The target is a fluoroacetyl-CoA-specific thioesterase-like domain-containing protein from Veillonellaceae.

Target sequence: MMDFTLKEQSSAELTERVTEKNTAIAYASGTAPVYATPALVGLMEHAAVKAVDSQLPEGFATVGISMNIKHTSATPVGMDVTAKAVLTEQDRRKLTFKITACDAAGPVGEGIHERFIIEAAPFTEKANSKLK

Starting minibinder: GGSMTYVDFMRALGVPEEEIREELKDFSRRLFGEKNPDAFAEIVAEAKDEDELARRIRREFPDISDDALELVRRFWRPETRNYERDLERVAAAQ

Predicted complex (target, then binder):
């Protein structure tokens, strides 16, 4: 049987710059020239991927199954946003992360993100079966 | 509810049925030893709701304690925290 036990409190941080390409305008998620909520979600998810990816067996990965966040302050073009993900719970293949983000002025967002451990090939095959 | 179970997620995400059954049998062995692990796996993999789950588990394991049945429910749902610690205590009482 595969043992997916991951190290408690595994974490990662990732930083991205807010540009005209990741604003709410660019994502069509709003009309303000500030960091888009979908972009923040993407950065937070990417941090969660990186928090655990080196501990997984070859051929395995995680996929997101839920995302519940609050985006609590706006970040203008030209500032960096840093997201952090921390693995707080593991239930077999299901992983729960605390996700947070900040910019130079303080908190930007926080929430809970769940991921599921999968084998990449069978996962992709199942998704591709929809093309038939 | 209408929430997906842990088994539902495994299937939806392409986990092969044989791996699903082995994981279910491993849980059964930890809770009940070698008492009917194949039957346990079939019931947990097939149950549509908690009432069906409980009914079929009680029929197959007539001496099951309420605590052990609750661990089976928690295993079936994708919401378990601390069940590993409770599993050791409850399994010792079975």

All structures and binding effects here are computed predictions, and none was measured experimentally.

The first variant is E22F/Y83D, and predicted affinity rises. In binder helix 2, E22 has no lasting contact, whereas F22 lies against target M1, a plausible nonpolar pairing. In helix 6, Y83 only grazes target D91 and R92, and D83 has no stable partner. Elsewhere, binder P16 meets target P122, binder R77 and T80 gain backbone hydrogen bonds with target R92, and binder L13 leaves target V63. Neither edit can be credited alone. Both carry forward into the parent, the running best on which each variant is built.

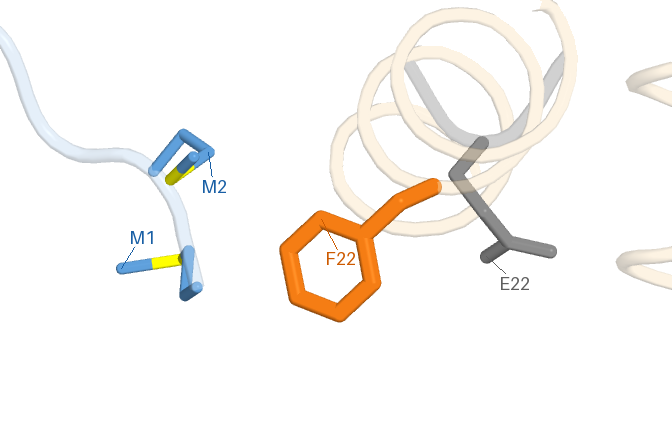
E22F beside target M1 and M2, with the old side chain in gray, the new one in orange and target residues in blue. Only one of the repeated predictions is pictured each time, with dashes for its possible hydrogen bonds; some don't hold up in repeat predictions, and the text doesn't count them.

With Y6F/P16S, predicted affinity falls sharply. The parent's Y6, in helix 1, rests against target R92 and F116 and hydrogen-bonds to the backbone of R93, while its loop residue P16 meets target P122. The variant cannot be placed reliably on the target. Losing the tyrosine hydroxyl may matter, as may losing the rigid proline.

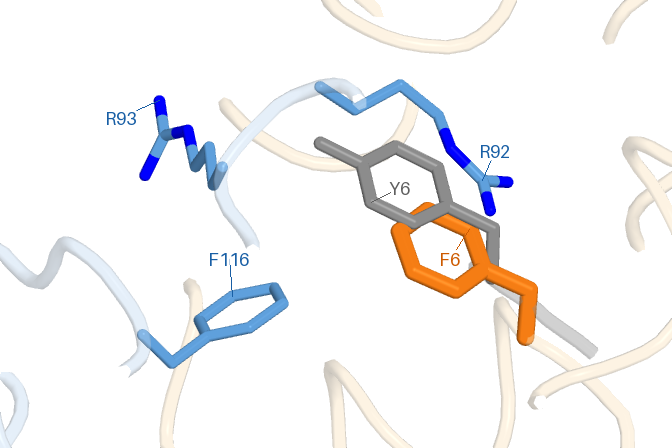
Y6F with target R92, R93 and F116.

L24A/F75Y/T80S lowers predicted affinity. Binder L24, in helix 2, has no persistent target contact. F75 in helix 5 leans on target R92, and both it and loop residue T80 form backbone hydrogen bonds with that arginine. The new side chains could in principle preserve those bonds, but the variant's placement is uncertain and the contacts do not explain the loss.

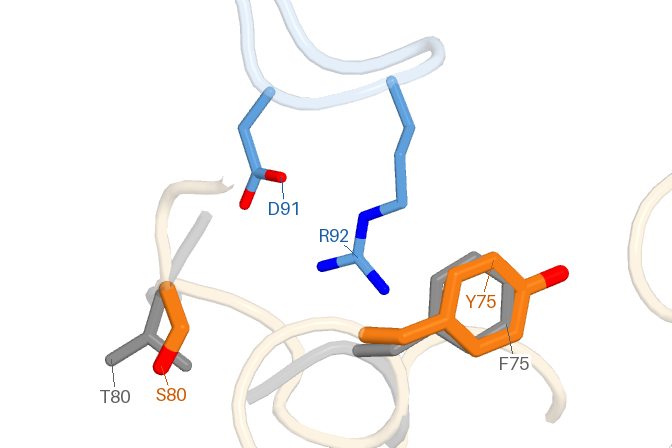
F75Y and T80S near target D91 and R92.

For M10S/E79D, predicted affinity falls steeply. Binder M10, in helix 1, lies against target R93 and F116, while loop residue E79 only brushes target D91, R92 and K94. No dependable binding geometry emerges. Serine may be too short to cover F116, though its effect is not isolated.

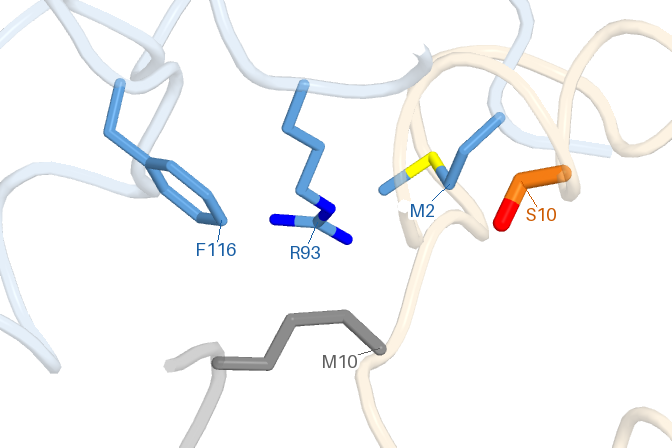
M10S, overlaid on the parent's pose, with target M2, R93 and F116.

Y6L/F22D/R81Q brings a large fall in predicted affinity. The binder gives up the tyrosine that engages target R92, R93 and F116, and the ring beside target M1. Its loop residue R81 had touched target E89 and D91 and formed a salt bridge with E89, which neutral glutamine cannot do. With the variant's position unresolved, any of these losses could contribute.

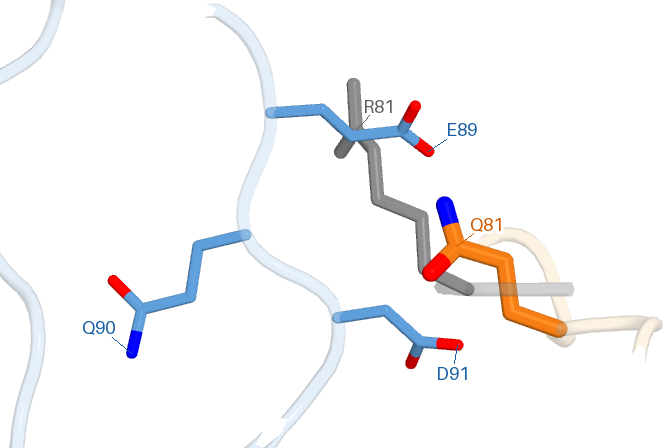
R81Q alongside target E89, Q90 and D91.

Under V15A/F75L/T80L, predicted affinity falls far below the parent's. Binder loop residue V15 normally sits against target R93, and binder F75 and T80 engage target R92. Smaller side chains at 15 and 75 may cover these arginines less well, but the modelled complex is too uncertain to confirm this.

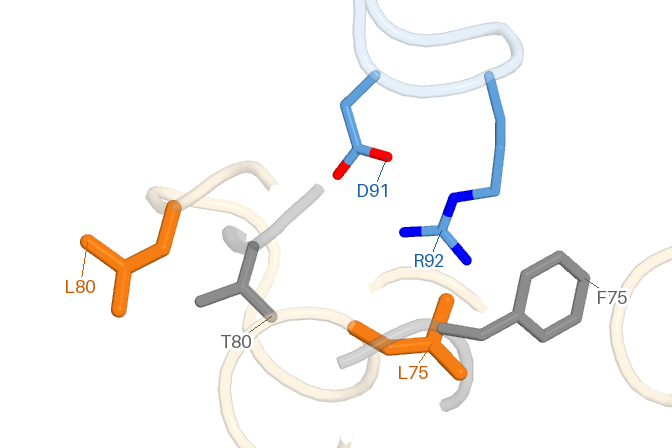
F75L and T80L with target D91 and R92.

The variant A12G/L13V/E23A sharply reduces predicted affinity. In the parent's helix 1, A12 skims target K126 and L13 nestles against target F116, I118 and F123. Its E23, in helix 2, forms a salt bridge with target R93. The new contacts are unclear, but a lost charge, shorter nonpolar reach and a helix-loosening glycine are all plausible costs.

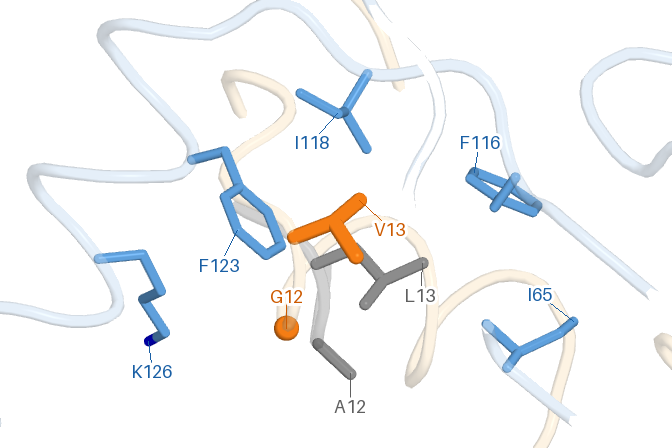
L13V and A12G among target I65, F116, I118, F123 and K126.

With Y6H/L13M/F22L, predicted affinity falls a long way. The edits change the binder's contacts with target R92, R93 and F116 at position 6, the nonpolar patch around I118 at 13, and M1 at 22. Methionine and leucine remain hydrophobic, so the cause may be their shape or the more polar histidine. There is no trustworthy pose to decide between these.

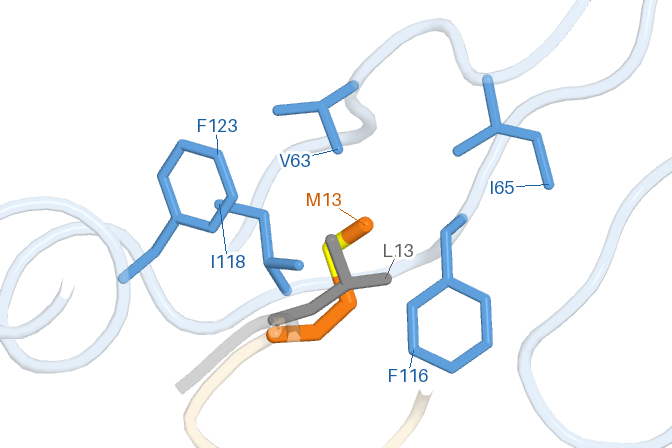
L13M with target V63, I65, F116, I118 and F123.

L13Y/G14R makes predicted affinity fall steeply. Binder L13 faces target F116, I118 and F123, and the adjoining loop residue G14 lightly touches target P122, F123 and K126. The variant finds no clear placement. Tyrosine may put a hydroxyl into nonpolar surroundings, while arginine may strain the loop or repel target K126.

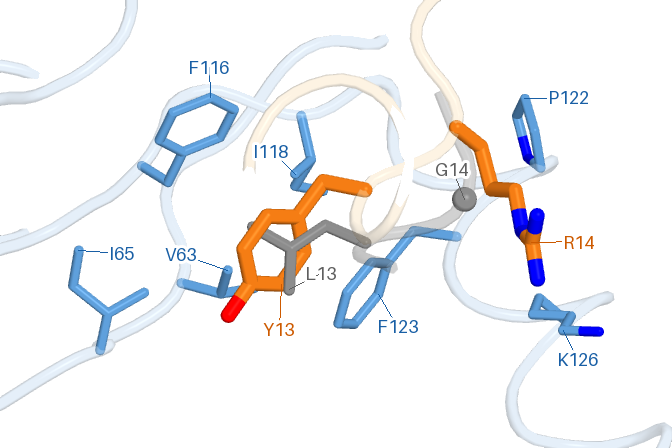
L13Y and G14R with target V63, I65, F116, I118, P122, F123 and K126.

P16H alone lowers predicted affinity. The parent's proline rests on target P122, and where the histidine would sit is uncertain. As with the earlier serine at this position, the cost may come from freeing the binder's loop as much as from altering that contact.

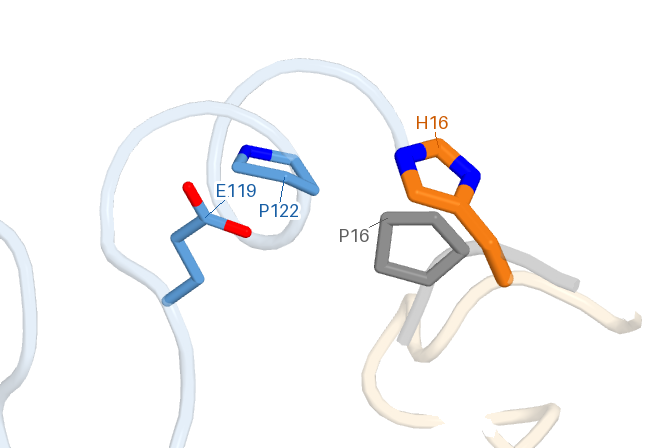
P16H near target E119 and P122.

With E19I, the fall in predicted affinity is large. Binder E19, in helix 2, lies against target M2 and F60 and forms a salt bridge with R93, although it is also near the like charge of target E119. Isoleucine removes both attraction and repulsion, and no reliable complex results. The salt bridge therefore seems to outweigh the nearby negative charge.

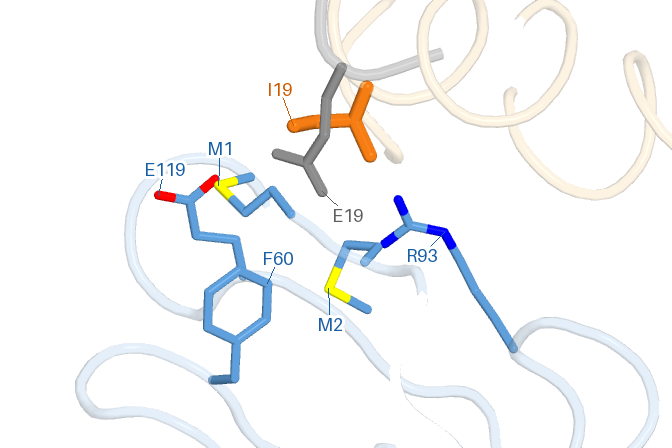
E19I with target M1, M2, F60, R93 and E119.

For M10L/T80F, predicted affinity falls. Branched leucine replaces the binder's flexible methionine against target R93 and F116, and a bulky ring replaces the threonine that has a backbone hydrogen bond with target R92. Either could fit poorly, but the variant's contacts cannot be assigned.

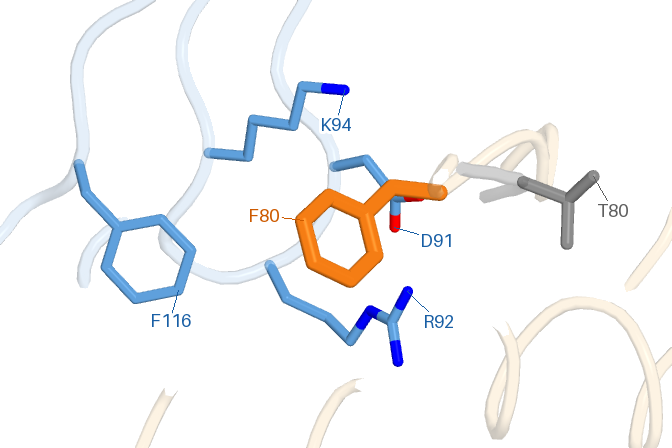
T80F beside target D91, R92, K94 and F116.

R11Q/E19M sends predicted affinity sharply down. Binder R11, in helix 1, hardly reaches target K126, whereas binder E19 pairs with target R93. The new arrangement is uncertain, but the result echoes E19I and suggests that a nonpolar side chain cannot stand in for this carboxylate.

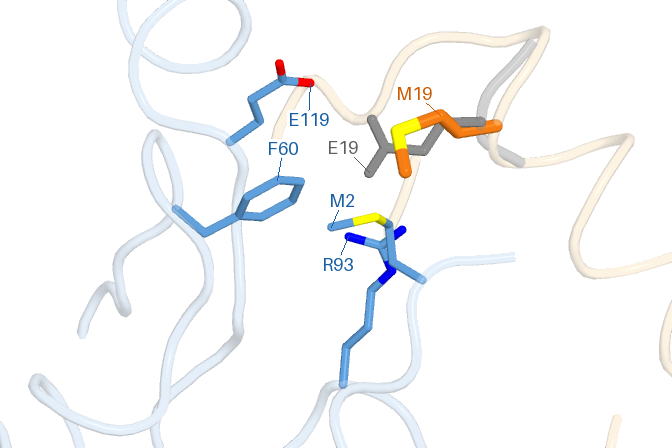
E19M with target M2, F60, R93 and E119.

With Y6F/R77Y, predicted affinity falls heavily. Binder position 6 again loses the hydroxyl that can bond to the backbone of target R93, and tyrosine replaces R77 in helix 5, which has a backbone hydrogen bond with target R92. No convincing pose appears. Both variants containing Y6F fare badly, which implicates the hydroxyl without isolating it.

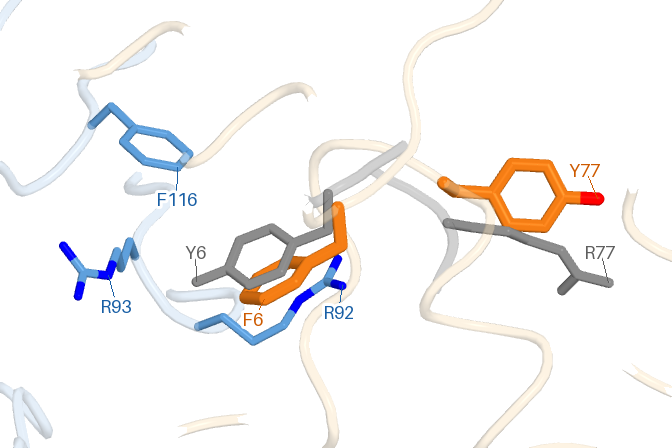
Y6F and R77Y, overlaid on the parent's pose, with target R92, R93 and F116.

L13F raises predicted affinity. Binder F13 keeps leucine's contacts with target F116, I118 and F123 and extends to V63 and I65, so the larger ring appears to fill this hydrophobic patch better. Binder P78 also settles against target K94. The gain comes despite losing the contact of binder P16 with target P122 and the backbone bonds of binder R77 and T80 with target R92. This variant becomes the parent.

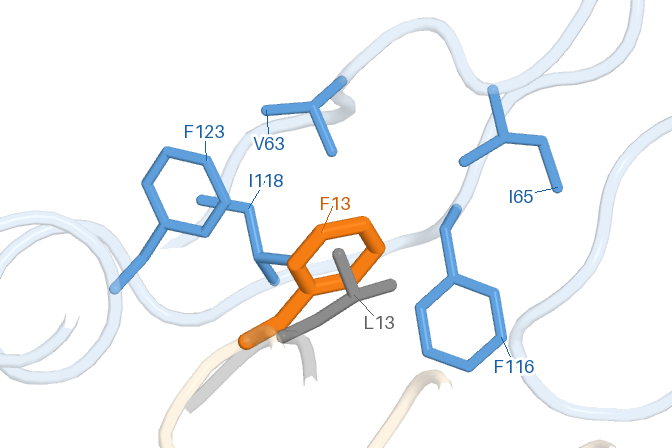
L13F among target V63, I65, F116, I118 and F123.

With M10E/P78G/D83Y, predicted affinity rises. Binder E10 still lies against target F116 and now forms a salt bridge with R93, which neither serine nor leucine could offer. In the binder's loop, G78 exchanges proline's packing against target K94 for a backbone hydrogen bond, and E79 and T80 gain backbone bonds with target D91, perhaps because glycine lets the loop adjust. Binder Y6 now reaches target K94, while the restored Y83 just grazes target D91. The edits' contributions cannot be separated, and all three pass into the new parent.

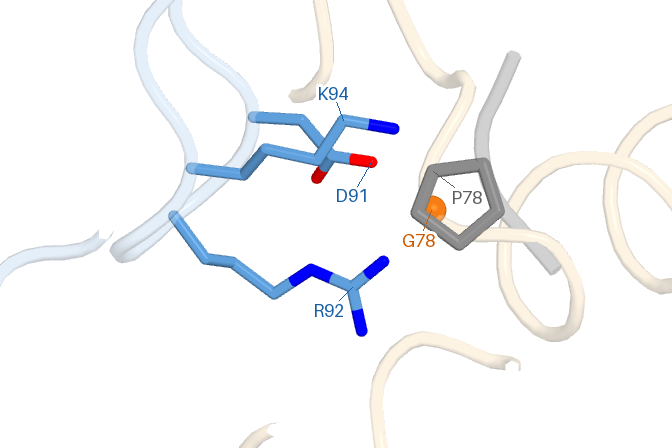
P78G with target D91, R92 and K94.

F22E causes a steep fall in predicted affinity. In this parent F22 only brushes target M1, and E22 has no lasting contact, so the direct change hardly explains so large an effect. Elsewhere, binder Y6 leaves target K94, and binder E79 and T80 lose their backbone bonds with target D91, although binder N82 gains one with target E89. The ring may help to seat the binder indirectly.

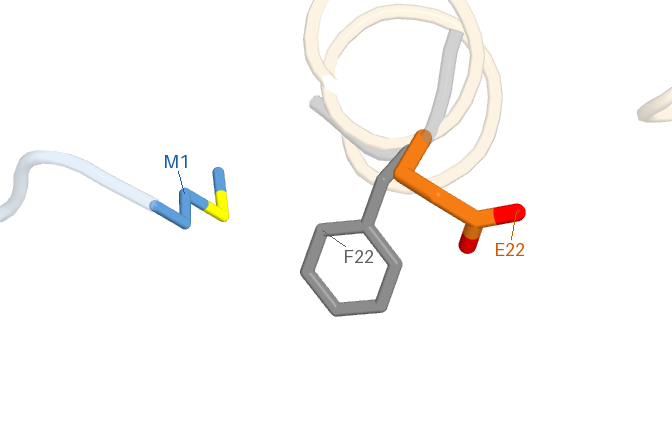
F22E beside target M1.

For F22D/R81V, predicted affinity falls. Binder D22 loses the light touch on target M1, and V81 trades arginine's packing and salt bridge with target E89 for a backbone hydrogen bond. The same contacts of binder Y6, E79 and T80 disappear as with F22E, again suggesting that an acid suits position 22 poorly. Binder N82 gains a backbone bond with target E89, and binder Y83 packs against and hydrogen-bonds to target D91, which may soften the loss.

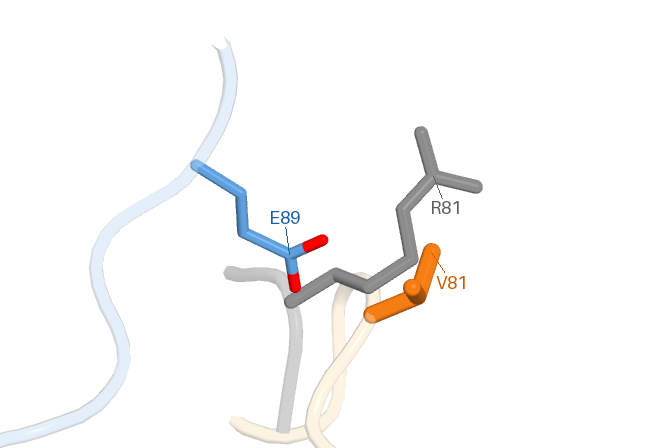
R81V beside target E89.

The best design overall is the parent produced by M10E/P78G/D83Y. It differs from the start by M10E/L13F/E22F/P78G, its predicted affinity is far higher, and its interface is modelled with confidence.

Final sequence: GGSMTYVDFERAFGVPEEEIRFELKDFSRRLFGEKNPDAFAEIVAEAKDEDELARRIRREFPDISDDALELVRRFWRGETRNYERDLERVAAAQ

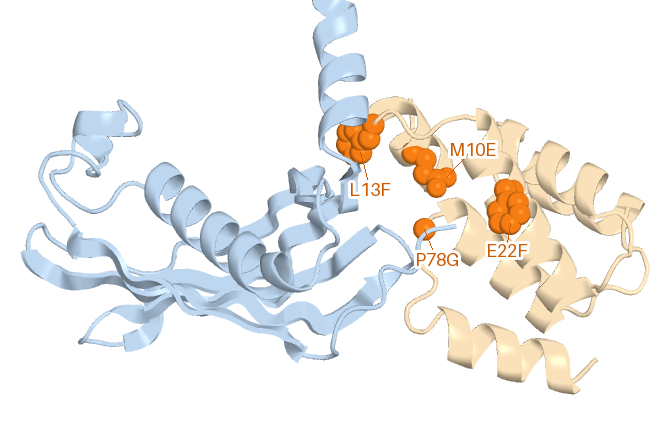
The whole final complex, with the target in pale blue, the binder in pale orange and side chains that differ from the start as orange spheres.

The predictions favor a binder whose first helix covers the target's hydrophobic patch with aromatic side chains: F9 against target I65 and F116, and F13 across target V63, I65, F116, I118 and F123. L13F is the only gain traced to a single edit. Tyrosine is preferred at binder position 6, where it combines packing with a hydrogen bond to the backbone of target R93.

Around target R93, the predictions favor glutamates at binder positions 10, 19 and 23, with the clearest evidence at 19, and V15 packed alongside. Along target D91, R92 and K94, they favor backbone hydrogen bonds from binder F75, G78, E79 and T80, with binder R81 pairing with target E89. Binder F22 and P16 are worth keeping despite little direct contact in the final model.

The predictions argue against a nonpolar residue at binder position 19, an acid at 22 and histidine at 16. Replacing Y6 or F75, putting serine or leucine at 10, or putting valine, methionine or tyrosine at 13 also accompanies lower predicted affinity, though those edits appear only in combination with others.